# Tuning a minibinder against a bacterial SET domain-containing protein

Target sequence: MSVQESADPSRTVVLPGREQGVELRESGDKGAGVFAVRRFRTGELVLAGAIGAELDRNDAHASQVALDRFVRHEGMMPSVNHSCDPSCGIRLNVSGAHDLFARLPITSGEEITFDYAMRNHTVDHFPARCRCGSALCRGRITGWKDLPADRRNAYQGFVAPYLLTEPPAPARPGPA

Starting binder, 64 residues: QSIKIEIKKDKNGNYFIESEKGKKYPITEEEYKIMWKSSSLYGSPLYPSEGRLRLKILKLLKSQ

Predicted structure:
Amino acid sequence: MSVQESADPSRTVVLPGREQGVELRESGDKGAGVFAVRRFRTGELVLAGAIGAELDRNDAHASQVALDRFVRHEGMMPSVNHSCDPSCGIRLNVSGAHDLFARLPITSGEEITFDYAMRNHTVDHFPARCRCGSALCRGRITGWKDLPADRRNAYQGFVAPYLLTEPPAPARPGPA
Amino acid sequence: QSIKIEIKKDKNGNYFIESEKGKKYPITEEEYKIMWKSSSLYGSPLYPSEGRLRLKILKLLKSQ
């Protein structure tokens, strides 16, 4: 992965194009974030995911999309910040990428967030401290395996299905 | 939808980005190194400098 500068003097970088209903803005200590520019109802699609590349492992620039599959999303998805009390949850789309759906009503100007535990089984590749600022903050960005039961229950219907291994939990988000 | 750019270093040691239309925008050595490590700048609270750089680059591309 790490290639010395002299071996490859140019490199392609992919940036988000235009997205409906959201935009990238400054987010203080978090640097940048994705923000609503219109109202979203509970259950509404907020951001559609698209896969840009397959990756060998979960790392700081990866998204887990199956137990053993890791990708880099295109567009604004990589810029969506974590929250321990998130505005959005996760559903898989037909391409295998993650879409974000509103968990609660979202107003214009509000930051779009999801809990990274909604798609990651294990998180040990991020800095420990969480900066989400919510009253429900866990202090650390953790994965599904470490998520308290009340948080798991609160996220029902908004979690990547490969994390849901226990019967009789739904295999898909929400009632089918 | 994605916008593709290339990051480059010329023979004089100047660092820049080049848009698909061939427009060039100077960047610092530090910005080059950050972009070299990531082909899709990550904007999470884990990497605030990457997020700020992503915003800067998008603004540069819009300024024409």

The binder's first strand pairs with the target backbone at Arg11, Val13 and Leu15. Its first helix sets Trp36 against target Pro9 to Arg11, a central loop runs past target Pro78 and Phe126, and its second helix covers target Leu24 and Ala32.

Every structure here, and every gain, loss or tie, is a computational estimate rather than a measurement. Each variant is made from the best design so far, called the template. Residues belong to the binder unless marked as the target's.

## The paired strand and its neighbours

Ile3Leu/Pro45Asp/Pro48Ile changes residues resting on target Gly17, Asn81 and Lys30, respectively. Its predicted binding outlook is strongly negative. No reliable pose emerges, but removing both prolines may loosen the loop and its junction with the second helix.

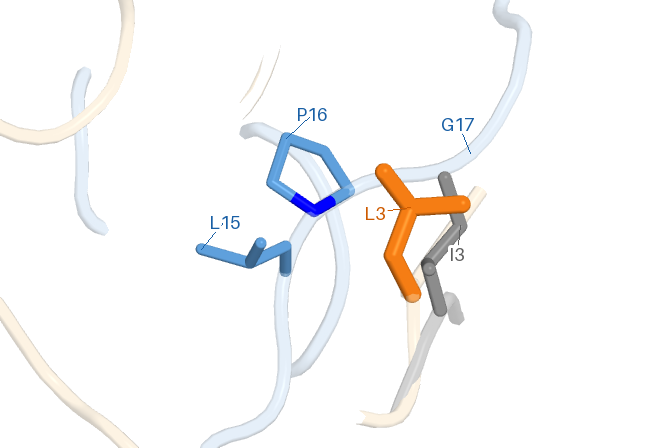
Ile3Leu is overlaid on the template's pose near target Leu15 to Gly17, with the old side chain gray, the new one orange and the target blue. In every panel, a dashed line is a polar contact in that particular model; a bond that most other predictions lack is treated as absent in the text.

Ile5Phe/Glu6Asp/Leu55Lys alters Ile5, paired with target Val13, the lightly engaged Glu6, and Leu55, seated on target Leu24 to Glu26 and Ala32. It is predicted to perform worse than the template. Its placement is uncertain, though lysine plausibly suits that partly hydrophobic seat poorly.

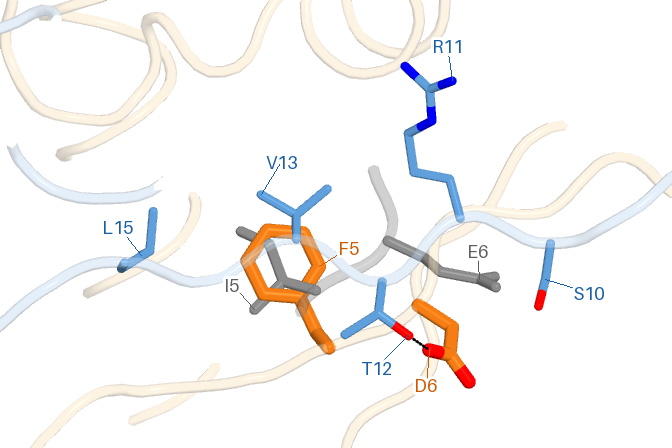
Ile5Phe and Glu6Asp lie beside target Ser10 to Val13.

In Met35Leu/Ser39Pro/Leu46Glu, the original Met35 and Ser39 graze target Val13, while Leu46 lies on target Phe126 and Pro127. Modelled binding strength persists, and the template stays. Leu35 and Pro39 settle against target Val13, and Pro39 makes a backbone hydrogen bond with target Val14. Glu50 loses its bond to target His61, possibly offsetting those gains.

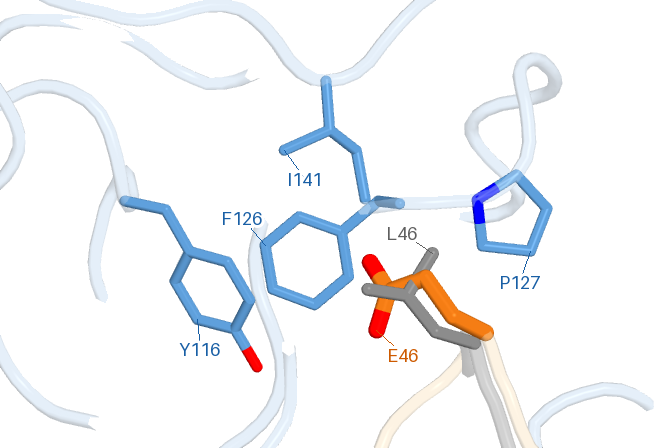
Leu46Glu appears with target Phe126 and Pro127.

## The central loop and flanking helices

Gly43Thr/Ser44His/Leu55Lys edits two loop residues skimming target Pro78, plus the leucine on target Leu24. Predicted affinity falls relative to the template. There is no dependable pose, but the recurrence of Leu55Lys makes it a suspect.

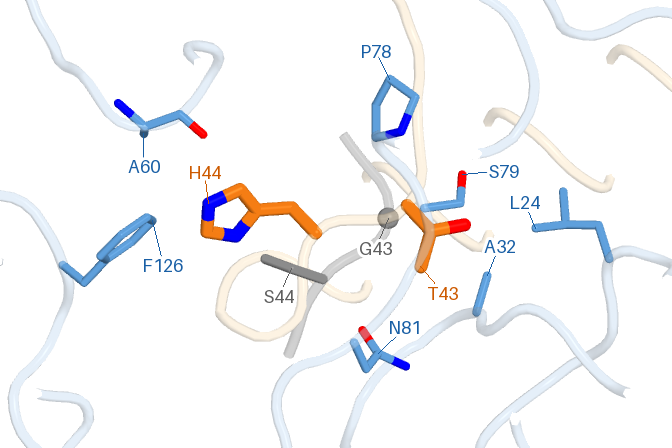
Gly43Thr and Ser44His are overlaid on the template's pose near target Pro78 and Ser79.

Tyr42Leu/Gly51Leu replaces the ring on target Pro78 and a glycine just reaching target Ala32. The computed binding outlook is much poorer. The geometry is unresolved, so lost ring packing and crowding at position 51 are both possible causes.

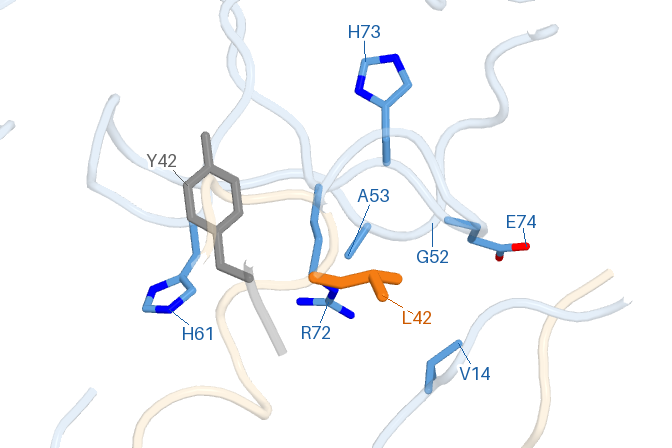
Tyr42Leu is overlaid on the template's pose near target His61 and Arg72.

Ser39Gln/Tyr47Phe changes a serine brushing the target strand and a tyrosine on target Ala60. It is expected to perform on par with the template. Gln39 remains peripheral and Phe47 meets target Ala60 and His61, suggesting that the tyrosine hydroxyl is dispensable.

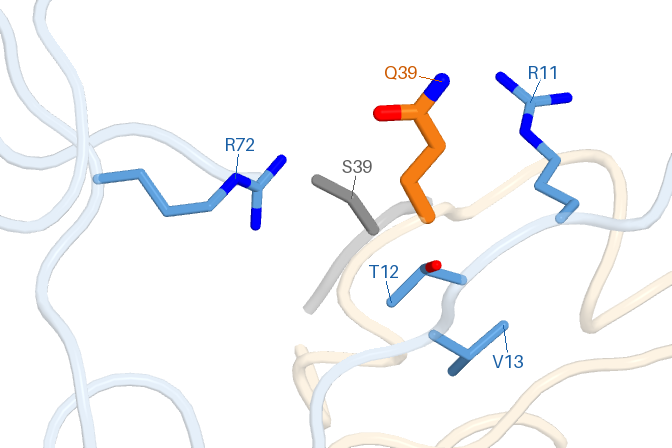
Ser39Gln is shown with target Arg11 to Val13 and Arg72.

Gly43Ile/Ser44Thr/Leu58Pro revisits the pair near target Pro78 and replaces a leucine contacting target Leu15. Predicted binding strength shrinks sharply. No trustworthy pose results, but proline lacks the backbone NH a helix needs and could distort the second helix.

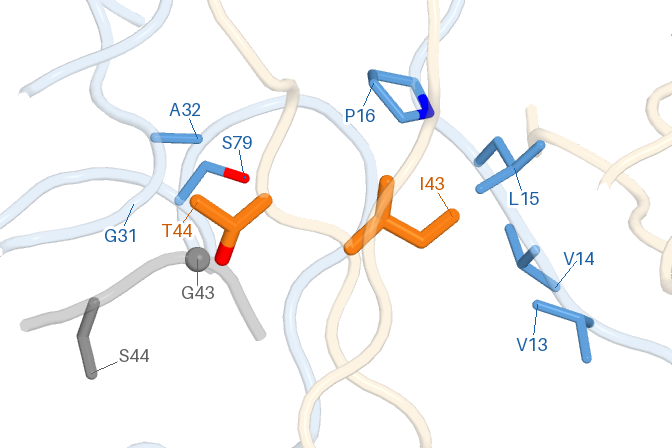
Gly43Ile and Ser44Thr are overlaid on the template's pose, with target Ala32 and Ser79 drawn.

Gln1Ser/Met35Tyr/Leu55Tyr alters the terminus bonded to target Gly17, the methionine near target Val13 and the leucine on target Leu24. Computed affinity drops, and the binder cannot be placed with confidence. Both lysine and tyrosine at 55 accompany losses, hinting that leucine's size and nonpolar character matter.

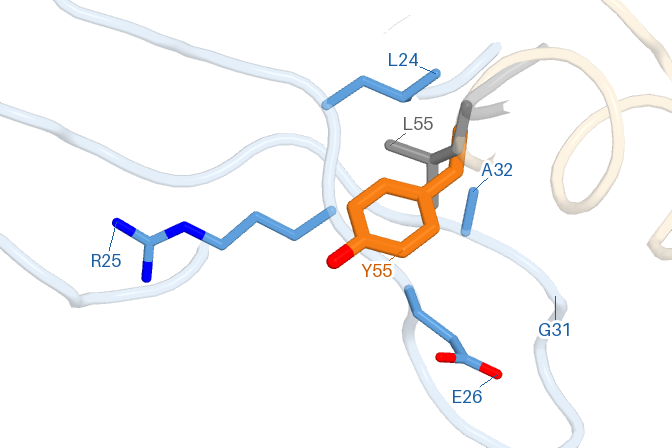
Leu55Tyr appears with target Leu24 to Glu26 and Ala32.

Ser38Ile/Pro45Gly/Arg54Phe changes a marginal serine, the proline on target Asn81, and Arg54, which lies across target Pro16 and Leu24 while hydrogen bonding to target Gly75 and Ser79. The modelled binding outlook is negative. Without a firm pose, a floppier loop or an ill-fitting ring are only guesses.

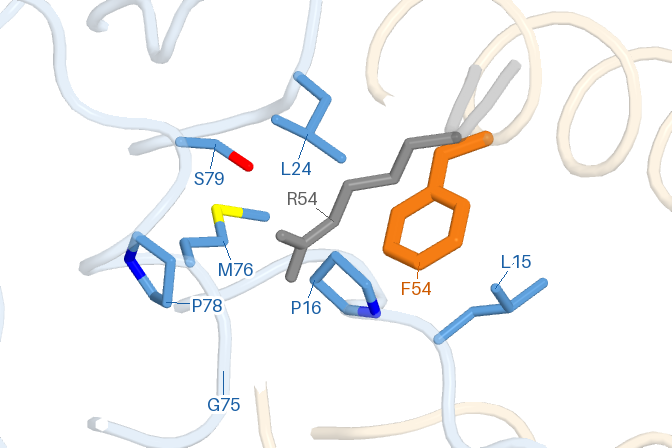
Arg54Phe is shown among target Pro16, Leu24, Gly75 and Ser79.

Lys8Tyr/Gly43Leu/Pro45Tyr enlarges residues next to target Ser10, Pro78 and Asn81, respectively. Its predicted performance matches the template's. Tyr45 reaches target Lys30, Arg131 and Ile141, Leu43 hardly engages, and Glu50 loses its bond to target His61. Extra contact evidently need not bring a net gain.

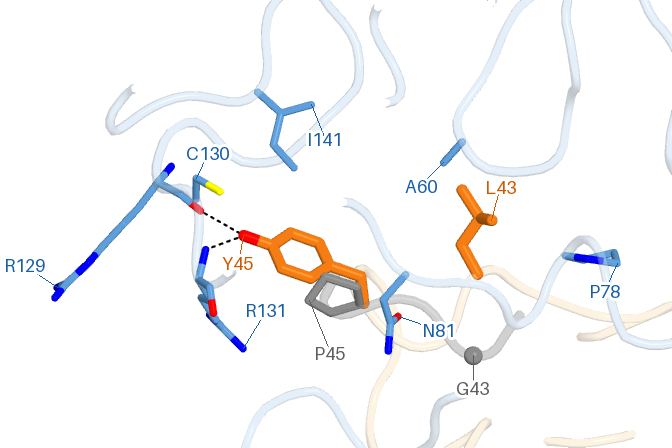
Pro45Tyr and Gly43Leu appear with target Pro78, Asn81, Arg131 and Ile141.

Met35Ala/Ser39Pro changes two residues in glancing contact with target Val13. Expected binding strength holds. Ala35 only brushes target Arg11 and Pro39 target Arg72, so the long methionine seems to contribute little.

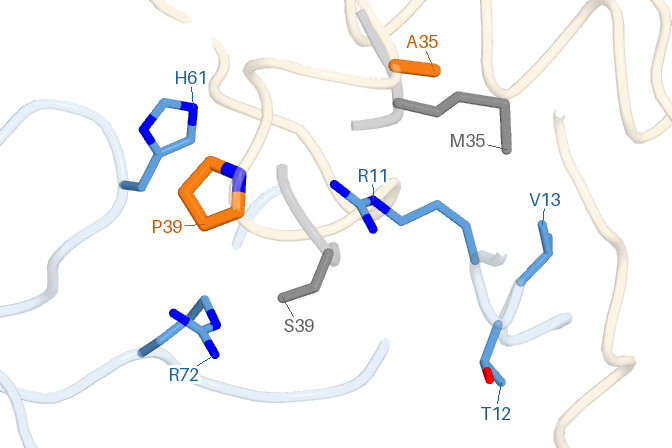
Met35Ala and Ser39Pro are drawn with target Arg11 to Val13 and Arg72.

Ile5Gln/Tyr42Leu/Leu46Ser replaces side chains lying on target Val13, Pro78 and Phe126, respectively. Predicted affinity declines. The pose is undetermined, but trimming or polarizing several hydrophobic contacts together is a plausible cause.

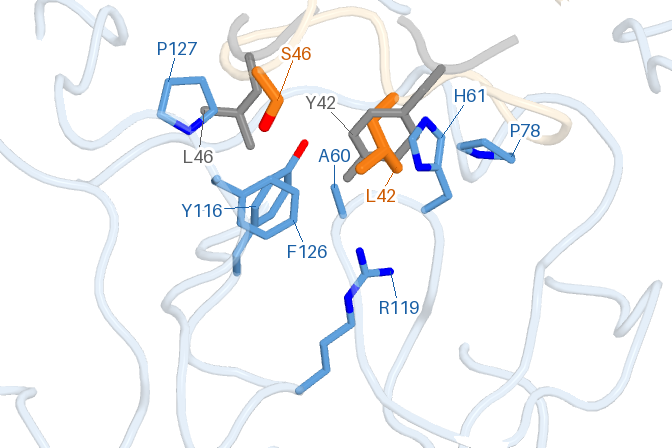
Tyr42Leu and Leu46Ser are shown with target Pro78, Phe126 and Pro127.

Met35Leu/Ser39Pro/Arg54Met combines the earlier pair near target Val13 with replacement of the arginine spanning target Pro16, Leu24, Gly75 and Ser79. The predicted binding outlook is strongly positive, and this becomes the template.

Met54 keeps the packing against target Pro16 and Leu24 while giving up the hydrogen bonds. Leu35 contacts target Val13, and the backbones of Pro39 and Leu41 bond to target Val14. A flexible, neutral chain may fill this site without the cost of burying a charge or fitting a rigid ring. Met35Leu/Ser39Pro was neutral alongside Leu46Glu, which points toward Met54 without isolating it.

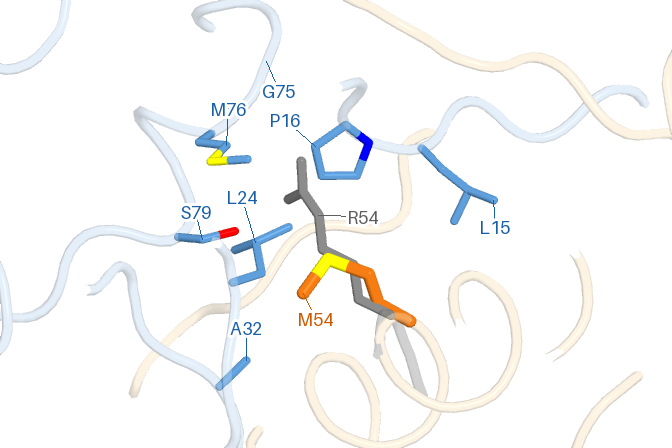
Arg54Met sits among target Leu15, Pro16, Leu24 and Ser79.

Ser38Asn/Gly43Asn changes a serine grazing target Val13 and a glycine whose backbone now bonds to target Ser79. It is predicted to outperform the template, and both edits carry forward.

Asn38 stays peripheral, whereas Asn43 hydrogen bonds to target Asn81 and the backbone of target Lys30 and Ala32. Tyr42 also gains a bond to target His61. A small amide can both donate and accept hydrogen bonds, which probably suits this polar niche, though neither edit is tested alone.

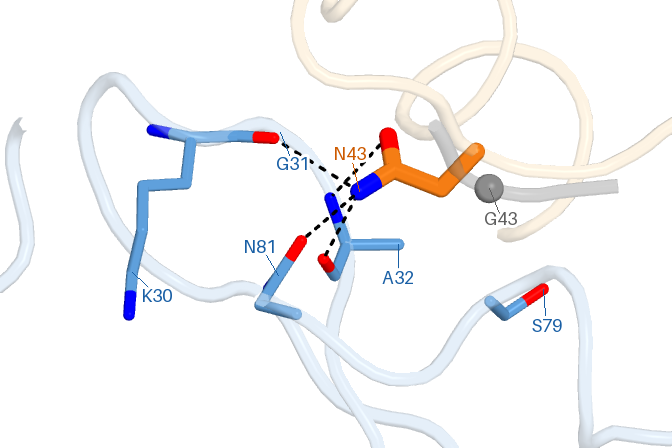
Gly43Asn appears with target Lys30 to Ala32, Ser79 and Asn81.

## The amino terminus, with the loop and second helix

Gln1Ser/Asp10Asn/Gly51Met alters the terminus paired with target Gly17 and residues just reaching target Asp8 and Ala32. Modelled binding strength shrinks greatly. Met51 presses on target Ala32, while Tyr42 leaves target His61 and Pro78 for target Val14. Together with the Gly51Leu variant, this suggests that bulk at 51 disturbs the loop's fit.

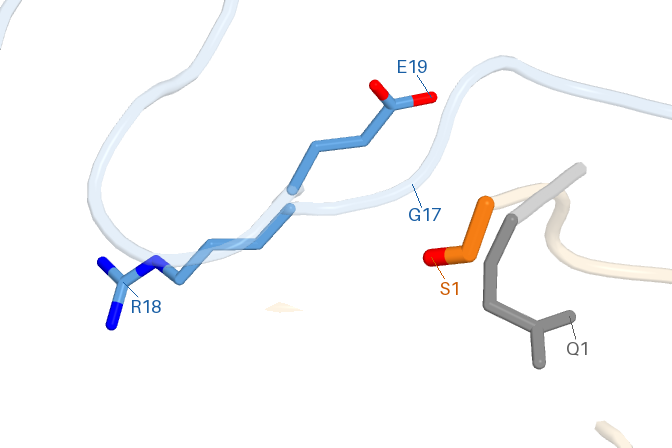
Gln1Ser is shown beside target Gly17 to Glu19.

Ser2Asp/Lys8Arg/Leu46Gly edits a serine skimming target Val14 and residues resting on target Ser10 and Phe126. Computed affinity stays level, so the template is kept. Asp2 contacts target Val14 and bonds to the backbone of target Gly75. Repulsion from target Glu74 and the lost Leu46 packing may cancel that benefit.

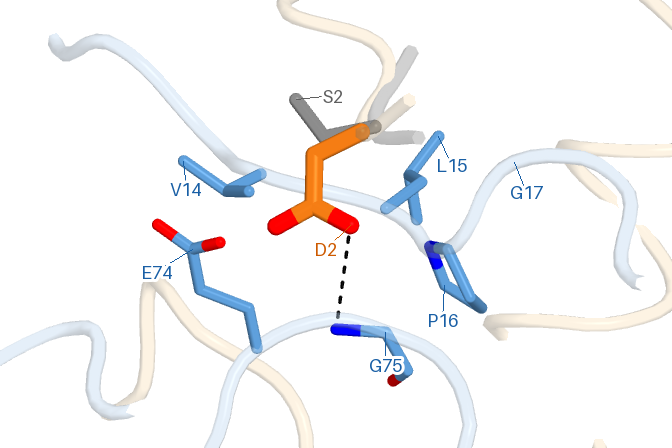
Ser2Asp appears with target Val14, Glu74 and Gly75.

Ser2Ile/Glu6Asp/Ser40Asn changes that same serine, a glutamate bonded to target Thr12 and a serine loosely adjoining target Arg72. The expected binding outlook is positive, and this is the new template.

Ile2 lies against target Val14 and Glu74, Asp6 keeps the bond to target Thr12, and Asn40 hydrogen bonds to target Arg72. Isoleucine favors strands and adds packing without a like charge, so it may share the credit with Asn40.

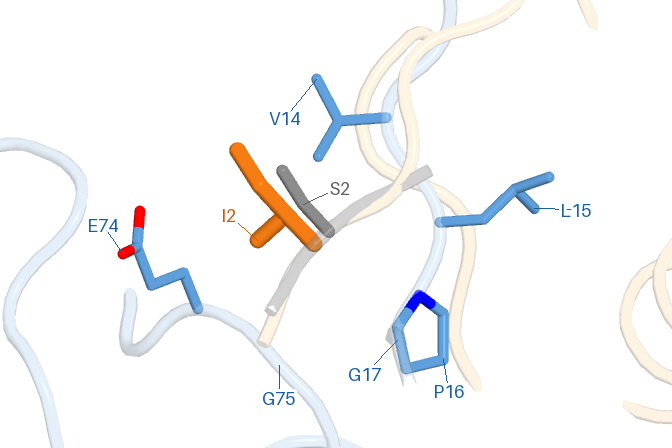
Ser2Ile is drawn beside target Val14 and Glu74.

Gln1Asp/Ile2Lys/Ile57Leu alters the terminus at target Gly17, the new isoleucine on target Val14 and Glu74, and a helix residue grazing target Leu15. It is predicted to trail the template. Lys2 forms a salt bridge with target Glu74 and Leu57 meets target Leu15. However, Ile5 and Leu41 lose that leucine, and Leu41 loses its bond to target Val14, which may outweigh the new ion pair.

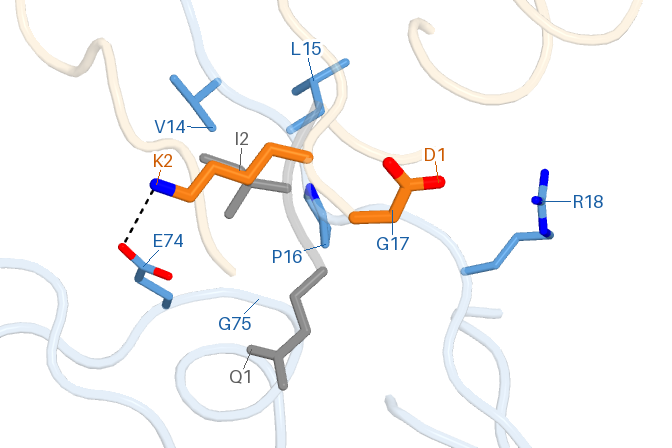
Gln1Asp and Ile2Lys appear with target Val14 to Arg18 and Glu74.

Asp10Asn/Asn43Tyr/Pro48Gln changes a residue at the edge of target Asp8, the asparagine in the polar niche and the proline on target Lys30. Predicted binding strength drops steeply. Tyr43 makes none of the asparagine's hydrogen bonds, Gln48 scarcely reaches target Lys30, and Lys59 loses its salt bridge to target Glu26. The ring is probably too large for the niche, although losing Pro48 may also matter.

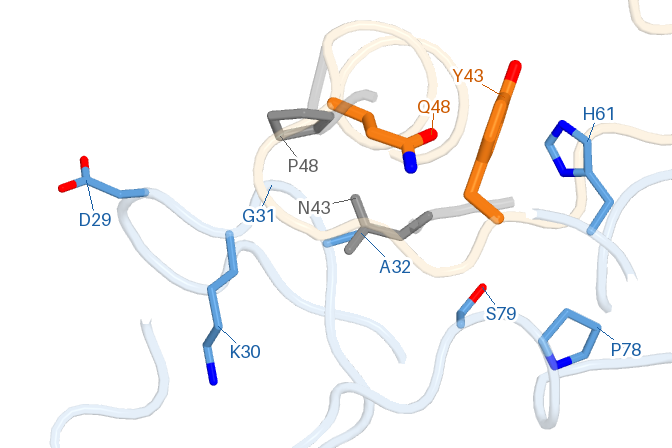
Asn43Tyr and Pro48Gln are shown with target Lys30 to Ala32, Pro78 and Ser79.

## The whole interface

The best design carries Ser2Ile/Glu6Asp/Met35Leu/Ser38Asn/Ser39Pro/Ser40Asn/Gly43Asn/Arg54Met. Its interface is confidently modelled, and it is predicted to bind far better than the start.

Final sequence: QIIKIDIKKDKNGNYFIESEKGKKYPITEEEYKILWKNPNLYNSPLYPSEGRLMLKILKLLKSQ

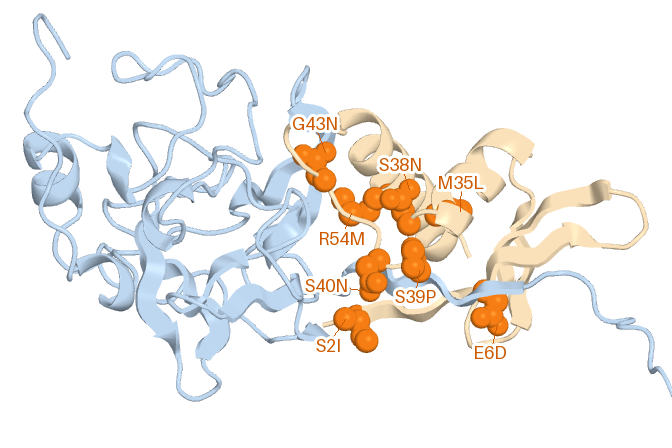
The final complex shows the target in pale blue, the binder in pale orange and the changed side chains as orange spheres.

The predictions favor a strand paired along target Arg11 to Leu15, with isoleucines at binder positions 2, 3, 5 and 7, backed by Leu35, Trp36 and Pro39. In the loop, they favor an aromatic Tyr42 on target His61 and Pro78, a small amide at 43 for the niche by target Asn81, and another at 40 for target Arg72. On the second helix, they favor flexible, neutral Met54 and aliphatic Leu55 over target Leu24, with glycine at 51.

They disfavor bulk at 51, lysine or tyrosine at 55, a ring at 43 or 54, leucine at 42, proline at 58 and replacement of Pro48. Because every variant combines edits, each of these single-position preferences remains an inference.